The target is a MarR family winged helix-turn-helix transcriptional regulator from Pseudomonadota.

Target sequence: MARSTTRHRTAIRQPTGDQPGSGDPVGMATRPPAAVPEGAAALEGYDFAQQIGYLLRRAYQRHLAIFQRLSADPHLTSVQFVTLCALHDLGPGTQTDLIRATGIDQATIRGIIERLRRRGLLAALADAGDRRKVILSLTPAGRALLSAMIPSVRRITEETLGPLNPAERMAALYTLRRMIEAGGEG

Starting minibinder sequence: FNAEEYFKDSDLTEEEKRYFRALLASEREAGVDFDSPEGKASVRYLLAMFKLYAAQQRRLGNTRGFEDII

Here is the predicted structure of the unmutated complex.
């Protein structure tokens, strides 16, 4: 019974272990850097933990952990769920349509489609007008699974965003959407 | 404090305004004082992000995107 229906604004959690140390040497300009080889100097001041790629990976890993913990189906991965949702929204379509909608690469989406087909959650049939073209569609079992997942997915979303206040949530979603669209019209 | 003055010249729909009023009510219940300078700054920031998010959701055809925030 995984229904916490209460939407919470969790208290802001401060990072622990912050010891503003007057004495700790940091890689900052409190002292002239020692003479180092050119390559090592190029790394001075670079903090991978502040880079967008690291932050995106850590935030996504947090989301995946929450998904795994709260999912109503322990055998359905987050990307498999997203694939089923995309197929639901698109209606019957091709693998290329799914790649475009989900951003999942061709090799990965092909494996996802095969696993979902083996579970009976989607069907793959040759197109009546072009036999080289495979049309993917949700089965009744696939639709039933999506419906059963909705309550847990709403909790997953709330916990993923849970540390953020409403302005931060909107800014995050808005900004990520812009990054995905790459400044183009979506 | 009067949220309606913040809607002046906005393109928000009546449904979007209803969601924003619900957000403000929730923030007030959480203890935010909208009559303080800090609370007023918070409302301006919240509205600015709300307008951008709402316009994006309308462009995408998604009229229910606010349920994930509230």
């Amino acid at each position: 019974m995984a229904r916490s229906t209460t939407r919470h604004r969790t208290a802001i959690r401060q990072p622990t272990g912050d010891q503003p140390g007057s004495g700790d040497p940091v890689g900052m300009a409190t002292r002239p850097p020692a003479a180092v080889p050119e390559g090592a100097a190029a790394l001075e001041g670079y903090d991978f933990a502040q880079q967008i790629g690291y932050l995106l990976r850590r935030a996504y890993q947090r989301h995946l952990a929450i998904f795994q913990r709260l999912s109503a189906d322990p055998h359905l991965t987050s990307v498999q769920f997203v694939t089923l949702c995309a197929l639901h929204d698109l209606g019957p379509g091709t693998q290329t349509d799914l790649i475009r909608a989900t951003g999942i690469d061709q090799a990965t989406i092909r494996g996802i489609i095969e696993r979902l087909r083996r579970r009976g959650l989607l069907a793959a049939l040759a197109d009546a007008g072009d036999r080289r073209k495979v049309i993917l569609s949700l089965t009744p079992a696939g639709r039933a699974l999506l419906s059963a997942m909705i309550p847990s997915v709403r909790r997953i979303t709330e916990e993923t965003l849970g540390p953020l206040n409403p302005a931060e949530r909107m800014a995050a979603l808005y900004t990520l959407r812009r990054m995905i669209e790459a400044g183009g019209e979506g | 404090f009067n949220a309606e003055e913040y809607f002046k010249d906005s393109d928000l729909t009546e449904e979007e305004k209803r969601y924003f009023r619900a957000l403000l009510a929730s923030e007030r219940e959480a203890g935010v004082d909208f009559d303080s300078p800090e609370g007023k700054a918070s409302v301006r920031y919240l509205l600015a992000m709300f307008k951008l998010y709402a316009a994006q959701q309308r462009r995408l055809g998604n009229t229910r995107g606010f349920e994930d925030i509230i």

All structures and effects on binding described here come from computation, not from measurement.

The first variant changes the binder's glutamate 27 to arginine and ranks worse than the starting design, which serves as the initial baseline. The swap reverses a charge in a loop. Neither design can be placed reliably on the target, so there are no contacts to explain the difference, and Glu27 stays.

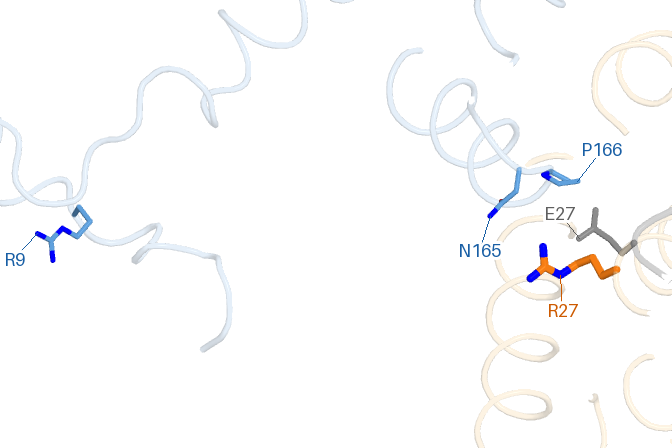
Glutamate 27 to arginine near target Arg9, Asn165 and Pro166, with the old side chain in gray, the new one in orange and target residues in blue. In every panel, a dashed line is a polar contact in that particular model; the description keeps to bonds found in a majority of the models.

Swapping glutamate 67 to arginine and aspartate 68 to asparagine is predicted to impair binding. The pair removes two negative charges from helix 4 of the binder and adds a positive one. The binding mode remains uncertain, leaving the cause open, and the baseline is unchanged.

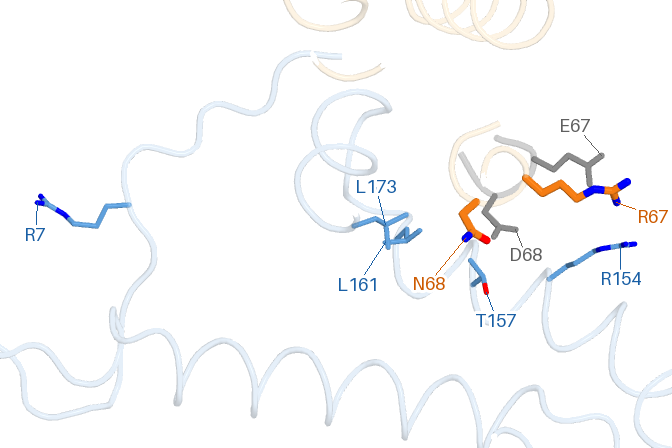
Glutamate 67 to arginine and aspartate 68 to asparagine, with target Arg7, Arg154, Thr157, Leu161 and Leu173.

A variant combining leucine 46 to phenylalanine, arginine 59 to tyrosine and isoleucine 70 to glutamine also ranks worse. It puts two aromatic rings on helix 3 and makes the last residue polar. Again no dependable complex emerges, and all three swaps are dropped.

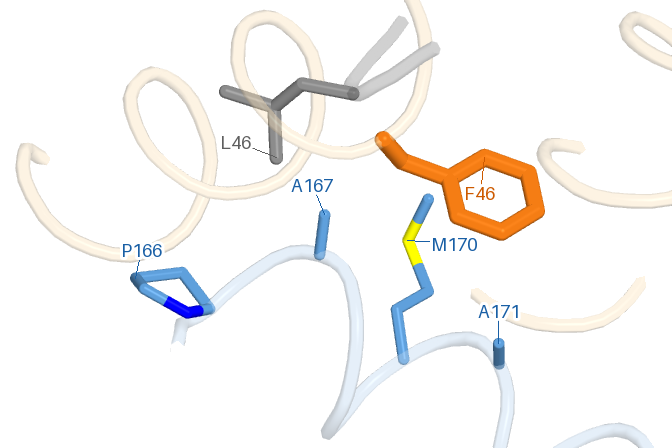
Leucine 46 to phenylalanine, with target Pro166, Ala167, Met170 and Ala171.

With tyrosine 19 to leucine and leucine 46 to threonine, predicted binding is improved. The binder now takes up a defined position on the target. Leu19, in helix 2, makes no consistent contact, while Thr46, in helix 3, grazes the target's Pro166, Ala167 and Met170. A smaller side chain at 46 may let the helix approach more closely, although position 19 could equally act through the binder's fold. Both swaps enter the baseline.

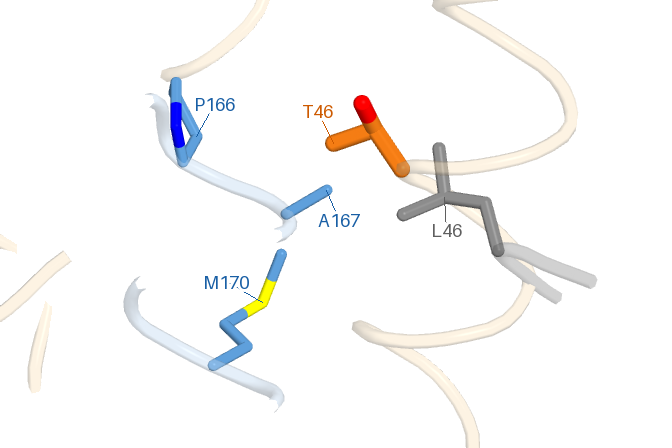
Leucine 46 to threonine, with target Pro166, Ala167 and Met170.

Changing leucine 60 to lysine and isoleucine 69 to valine is expected to reduce affinity sharply. In the baseline, Leu60 lies against the target's Arg177 and Ile69 against its Leu173; the variant has no well-defined position. Lysine would bring a positive charge up to the arginine, and valine offers less nonpolar surface than isoleucine. Either could account for the loss, and neither is kept.

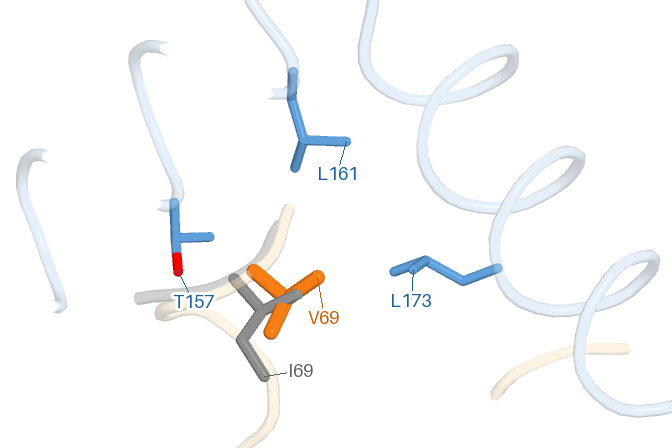
Isoleucine 69 to valine, with target Thr157, Leu161 and Leu173.

Isoleucine 70 to phenylalanine leaves predicted binding essentially unchanged. The binder's terminal isoleucine touches target Met170, and the larger ring reaches Pro166 as well. The added contact brings no clear benefit, perhaps because a chain end is mobile, and the baseline retains Ile70.

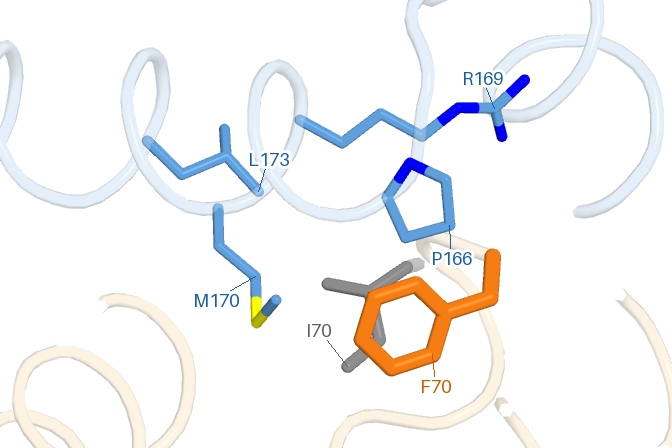
Isoleucine 70 to phenylalanine, with target Pro166, Arg169, Met170 and Leu173.

The combination of arginine 28 to lysine, leucine 52 to lysine and aspartate 68 to tyrosine is predicted to improve binding greatly. Loop residue 28 has no stable contact in either form, and Lys52 rests on target Tyr174 as the leucine did, presumably through its hydrocarbon stem. The most visible change is at 68. The aspartate formed a salt bridge with target Arg154, whereas the tyrosine lies against Arg154 and Thr157 and makes a backbone hydrogen bond to Arg169.

Neighboring binder residues adjust as well. Glu67 takes over the salt bridge with Arg154, Ile69 trades Leu173 for Pro166, and Arg64 loses a salt bridge with target Asp89 and ends up near the like-charged Arg154. A better seating of helix 4 is a plausible source of the gain, but no swap is tested alone. All three are carried forward.

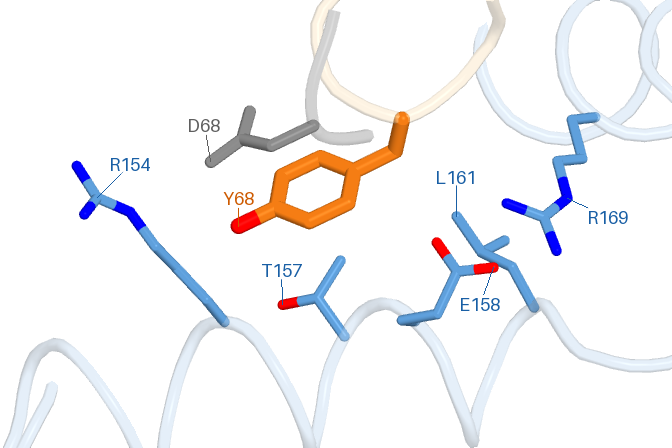
Aspartate 68 to tyrosine, with target Arg154, Thr157, Glu158, Leu161 and Arg169.

Leucine 60 to isoleucine ranks better and joins the baseline. Both side chains sit against target Arg177 from helix 3, so the contacts do not explain the gain. The branching of isoleucine may simply fit the nonpolar part of the arginine more snugly.

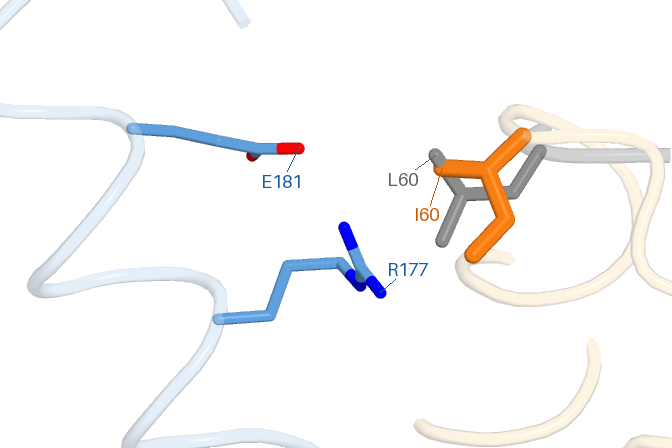
Leucine 60 to isoleucine, with target Arg177 and Glu181.

Predicted binding is strongly reduced when the binder takes lysine 52 to tryptophan, tyrosine 53 to tryptophan and glutamate 67 to tryptophan. In the baseline, Lys52 meets target Tyr174, Tyr53 covers Met170 and Leu173, and Glu67 pairs with Arg154. The variant can no longer be positioned with any certainty. Adjacent bulky rings may crowd the face of helix 3, and tryptophan cannot replace the charge at 67. The variant is discarded.

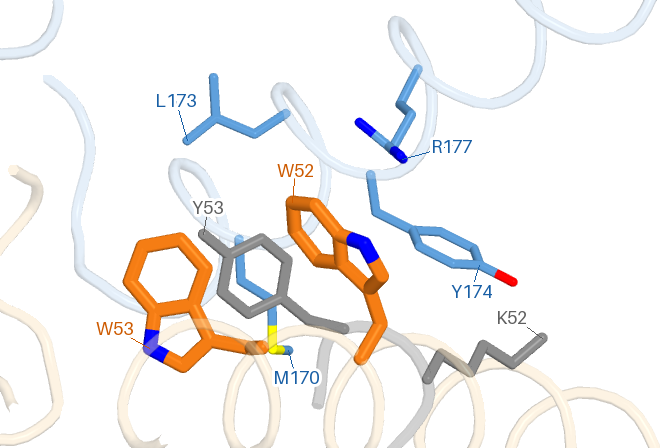
Lysine 52 to tryptophan and tyrosine 53 to tryptophan, with target Met170, Leu173, Tyr174 and Arg177.

Methionine 49 to valine together with isoleucine 69 to glycine ranks far worse. Met49 had reached target Ala171 and Tyr174, and Ile69 had nestled among Pro166, Arg169 and Met170. The binding mode becomes uncertain, probably because both swaps strip nonpolar surface from the interface; glycine may also loosen helix 4. The baseline stands.

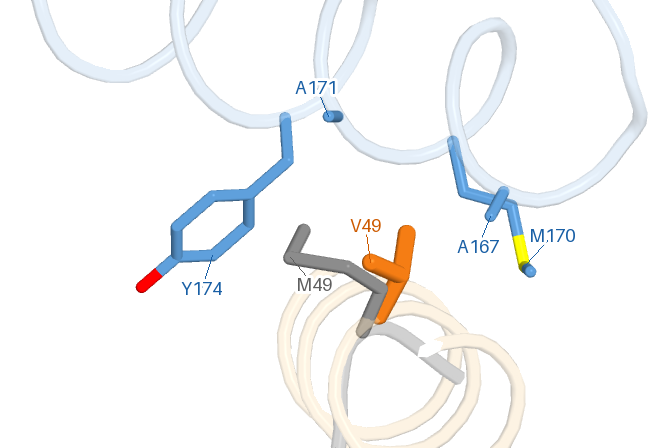
Methionine 49 to valine, with the variant laid onto the earlier design's pose beside target Ala167, Met170, Ala171 and Tyr174.

Glutamate 29 to methionine is expected to enhance affinity. The glutamate, in a binder loop, had no lasting contact, while the methionine settles against target Pro166. The adjacent Lys28 now also touches Pro166 and Arg169, despite sharing the arginine's charge. A flexible nonpolar side chain suits the proline ring and seems to draw the loop into the interface. Met29 is adopted.

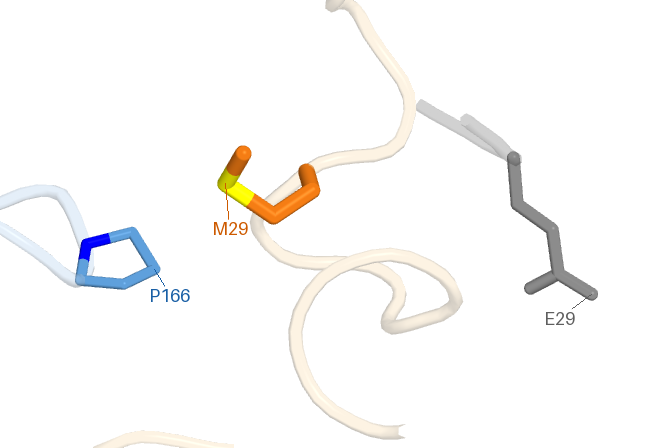
Glutamate 29 to methionine beside target Pro166, with the old binder laid onto the new pose.

The pair leucine 23 to phenylalanine and glutamine 56 to leucine is predicted to impair binding severely. Leu23, in helix 2, had touched target Pro166. Gln56, in helix 3, had lain against Tyr174 and Arg177 and hydrogen-bonded to the Tyr174 backbone. The variant yields no reliable complex. Leucine cannot make that hydrogen bond, and phenylalanine may be too large beside the proline, so either swap could be responsible. Both are rejected.

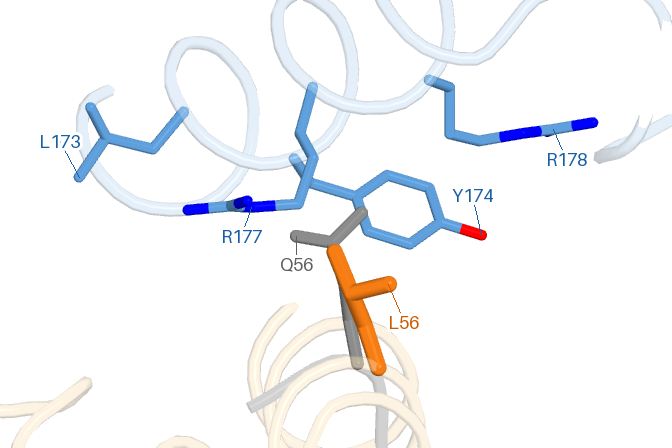
Glutamine 56 to leucine, with target Leu173, Tyr174, Arg177 and Arg178.

Methionine 49 to isoleucine ranks about level with the baseline. The methionine at this stage touches target Met170, Ala171 and Tyr174, and isoleucine keeps the first two. The position evidently tolerates a shorter, branched side chain, which suggests that its contact with Tyr174 is dispensable. Met49 remains.

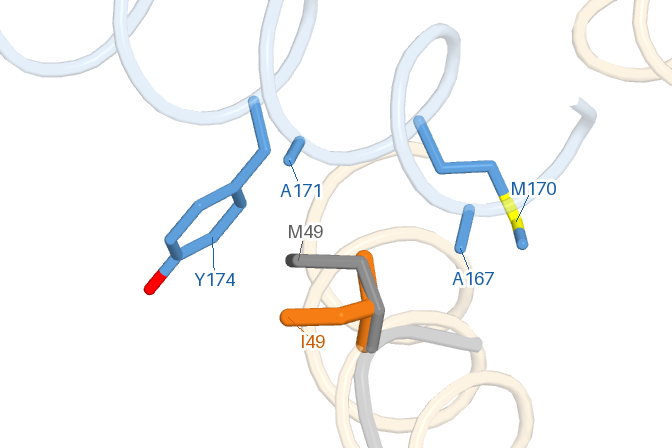
Methionine 49 to isoleucine, with target Ala167, Met170, Ala171 and Tyr174.

A large drop in affinity is expected from lysine 52 to glutamine, arginine 59 to tyrosine and isoleucine 69 to valine. Gln52 stays against target Tyr174 and adds a hydrogen bond to it, and the binder's Leu23 picks up Met170. However, Tyr59 gives up the arginine's salt bridge with target Glu181, and Val69 holds Pro166 and Met170 but loses Arg169. These losses appear to outweigh the gains, though their shares cannot be separated. None of the swaps is retained.

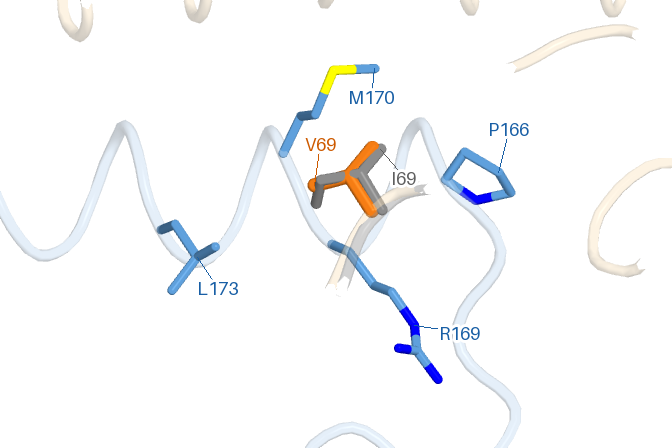
Isoleucine 69 to valine, with target Pro166, Arg169, Met170 and Leu173.

The variant with lysine 28 to serine, tyrosine 53 to phenylalanine and tyrosine 68 to lysine ranks much worse. Ser28 keeps target Pro166 but not Arg169, and Phe53 preserves the contacts with Met170 and Leu173. Tyr68 had spread across Arg154, Thr157, Glu158 and Leu161, with its backbone hydrogen bond to Arg169. Lysine loses all of this and sets a positive charge beside Arg154.

The binder's Glu67 also parts from Arg154 and its Ile69 from Pro166, while Met49 and Ile70 gain contacts with Ala167 and Met170, respectively. Disruption around position 68 is the likeliest cause, although it is not isolated. The baseline is kept.

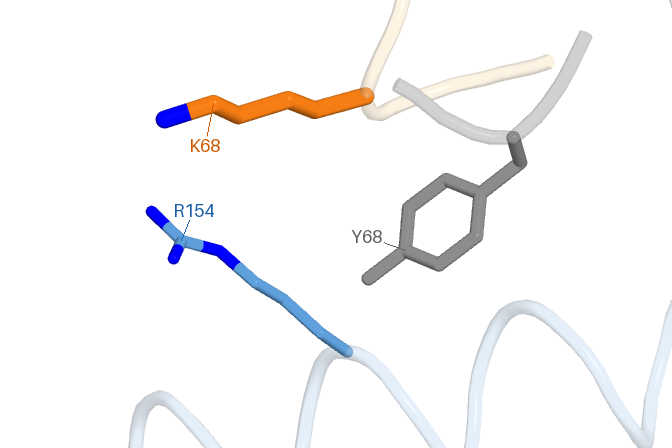
Tyrosine 68 to lysine beside target Arg154, with the old binder laid onto the new pose.

With lysine 28 to arginine, lysine 52 to arginine and glutamine 56 to arginine, predicted binding is greatly reduced. Arg28 adds a salt bridge with target Glu158, and Arg52 still rests on Tyr174. Arg56 pairs with Glu181, but lacks the glutamine's backbone hydrogen bond and comes close to the like-charged Arg177. Elsewhere in the binder, Arg59 loses Glu181, Ile60 loses Arg177 and Tyr68 loses Glu158. The new salt bridges thus seem to displace existing interactions, and the swaps are set aside.

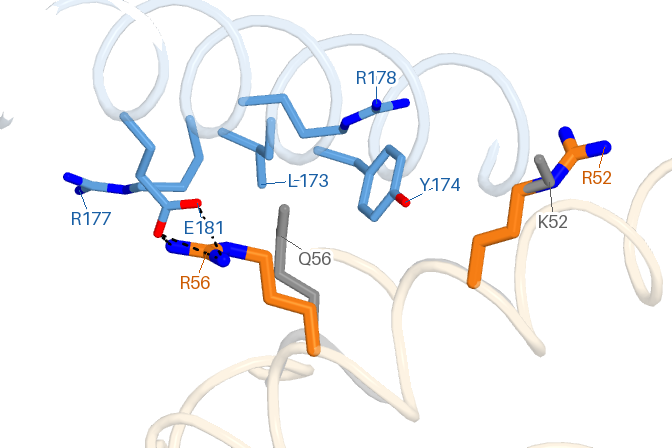
Lysine 52 to arginine and glutamine 56 to arginine, with target Leu173, Tyr174, Arg177, Arg178 and Glu181.

Tyrosine 45 to phenylalanine with glutamine 56 to histidine ranks far below the baseline. Phe45 touches target Ala167 just as the tyrosine did. His56 remains against Tyr174 and Arg177, but hydrogen-bonds to Glu181 instead of the Tyr174 backbone. Every replacement of Gln56 forfeits that backbone bond, which suggests that it matters, though each comes with other swaps and the missing hydroxyl at 45 could contribute here. Neither change is carried forward.

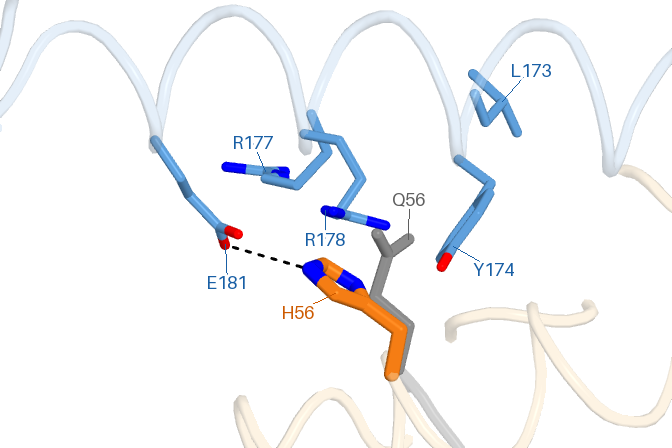
Glutamine 56 to histidine, with target Leu173, Tyr174, Arg177, Arg178 and Glu181.

Arginine 59 to lysine, isoleucine 60 to serine and glutamate 67 to leucine are together expected to reduce affinity substantially. All three positions disengage from the target, giving up the salt bridge with Glu181, the contact with Arg177 and the salt bridge with Arg154, respectively. The binder's Thr46 also leaves Ala167, and its Tyr68 leaves Arg154. Even lysine, which keeps the charge at 59, does not hold Glu181 in this setting. Weakening both ends of the interface probably explains the result, and the variant is dropped.

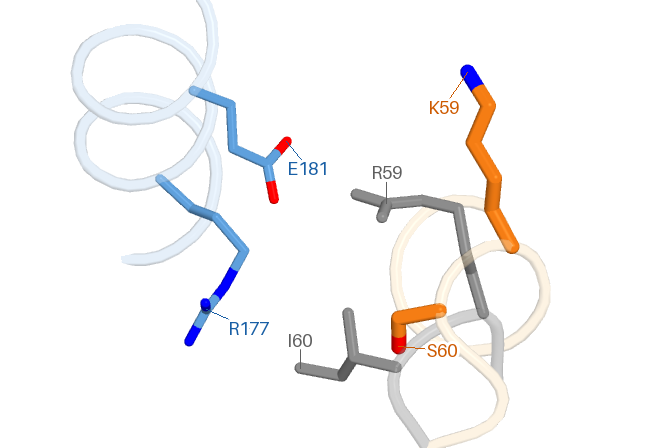
Arginine 59 to lysine and isoleucine 60 to serine, with target Arg177 and Glu181.

The best design overall is the baseline established by glutamate 29 to methionine. It carries Leu19, Lys28, Met29, Thr46, Lys52, Ile60 and Tyr68, ranks far better than the starting design, and has a confidently predicted interface.

Final sequence: FNAEEYFKDSDLTEEEKRLFRALLASEKMAGVDFDSPEGKASVRYTLAMFKKYAAQQRRIGNTRGFEYII

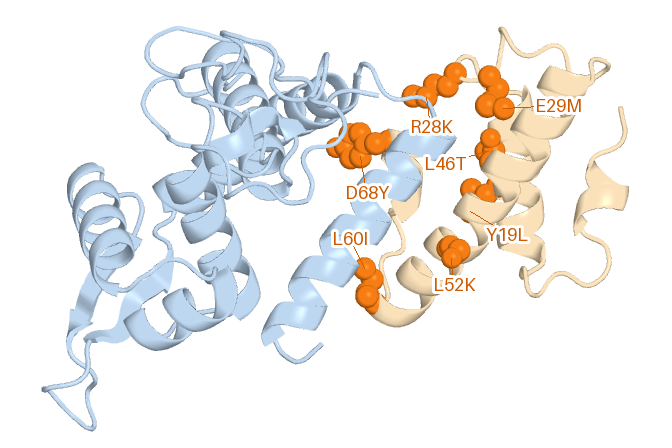
The final complex, with the target in pale blue, the binder in pale orange and side chains that differ from the start as orange spheres.

The predictions favor a binder that covers the target's helical surface between Arg154 and Glu181, with a largely nonpolar center and complementary charges at the edges. On helix 3, Tyr45 and a small Thr46 meet Ala167, while methionine or isoleucine at 49, Phe50 and Tyr53 surround Met170. Lys52 lies along Tyr174, Gln56 supplies a hydrogen bond to its backbone, and isoleucine is preferred to leucine at 60 against Arg177. Target Pro166 suits aliphatic partners, provided by Leu23, Met29 and Ile69. At the edges, the favored arrangement pairs binder Arg59 with Glu181 and binder Glu67 with Arg154, with an aromatic Tyr68 spanning the patch from Arg154 to Leu161.

The changes to avoid are inferred mostly from combined swaps. They include shrinking Ile69, replacing Gln56, crowding positions 52 and 53 with tryptophans, removing the edge salt bridges, and placing positive charge at 56, 60 or 68 beside the target's arginines. New contacts are not predicted to help when they come at the expense of these established ones.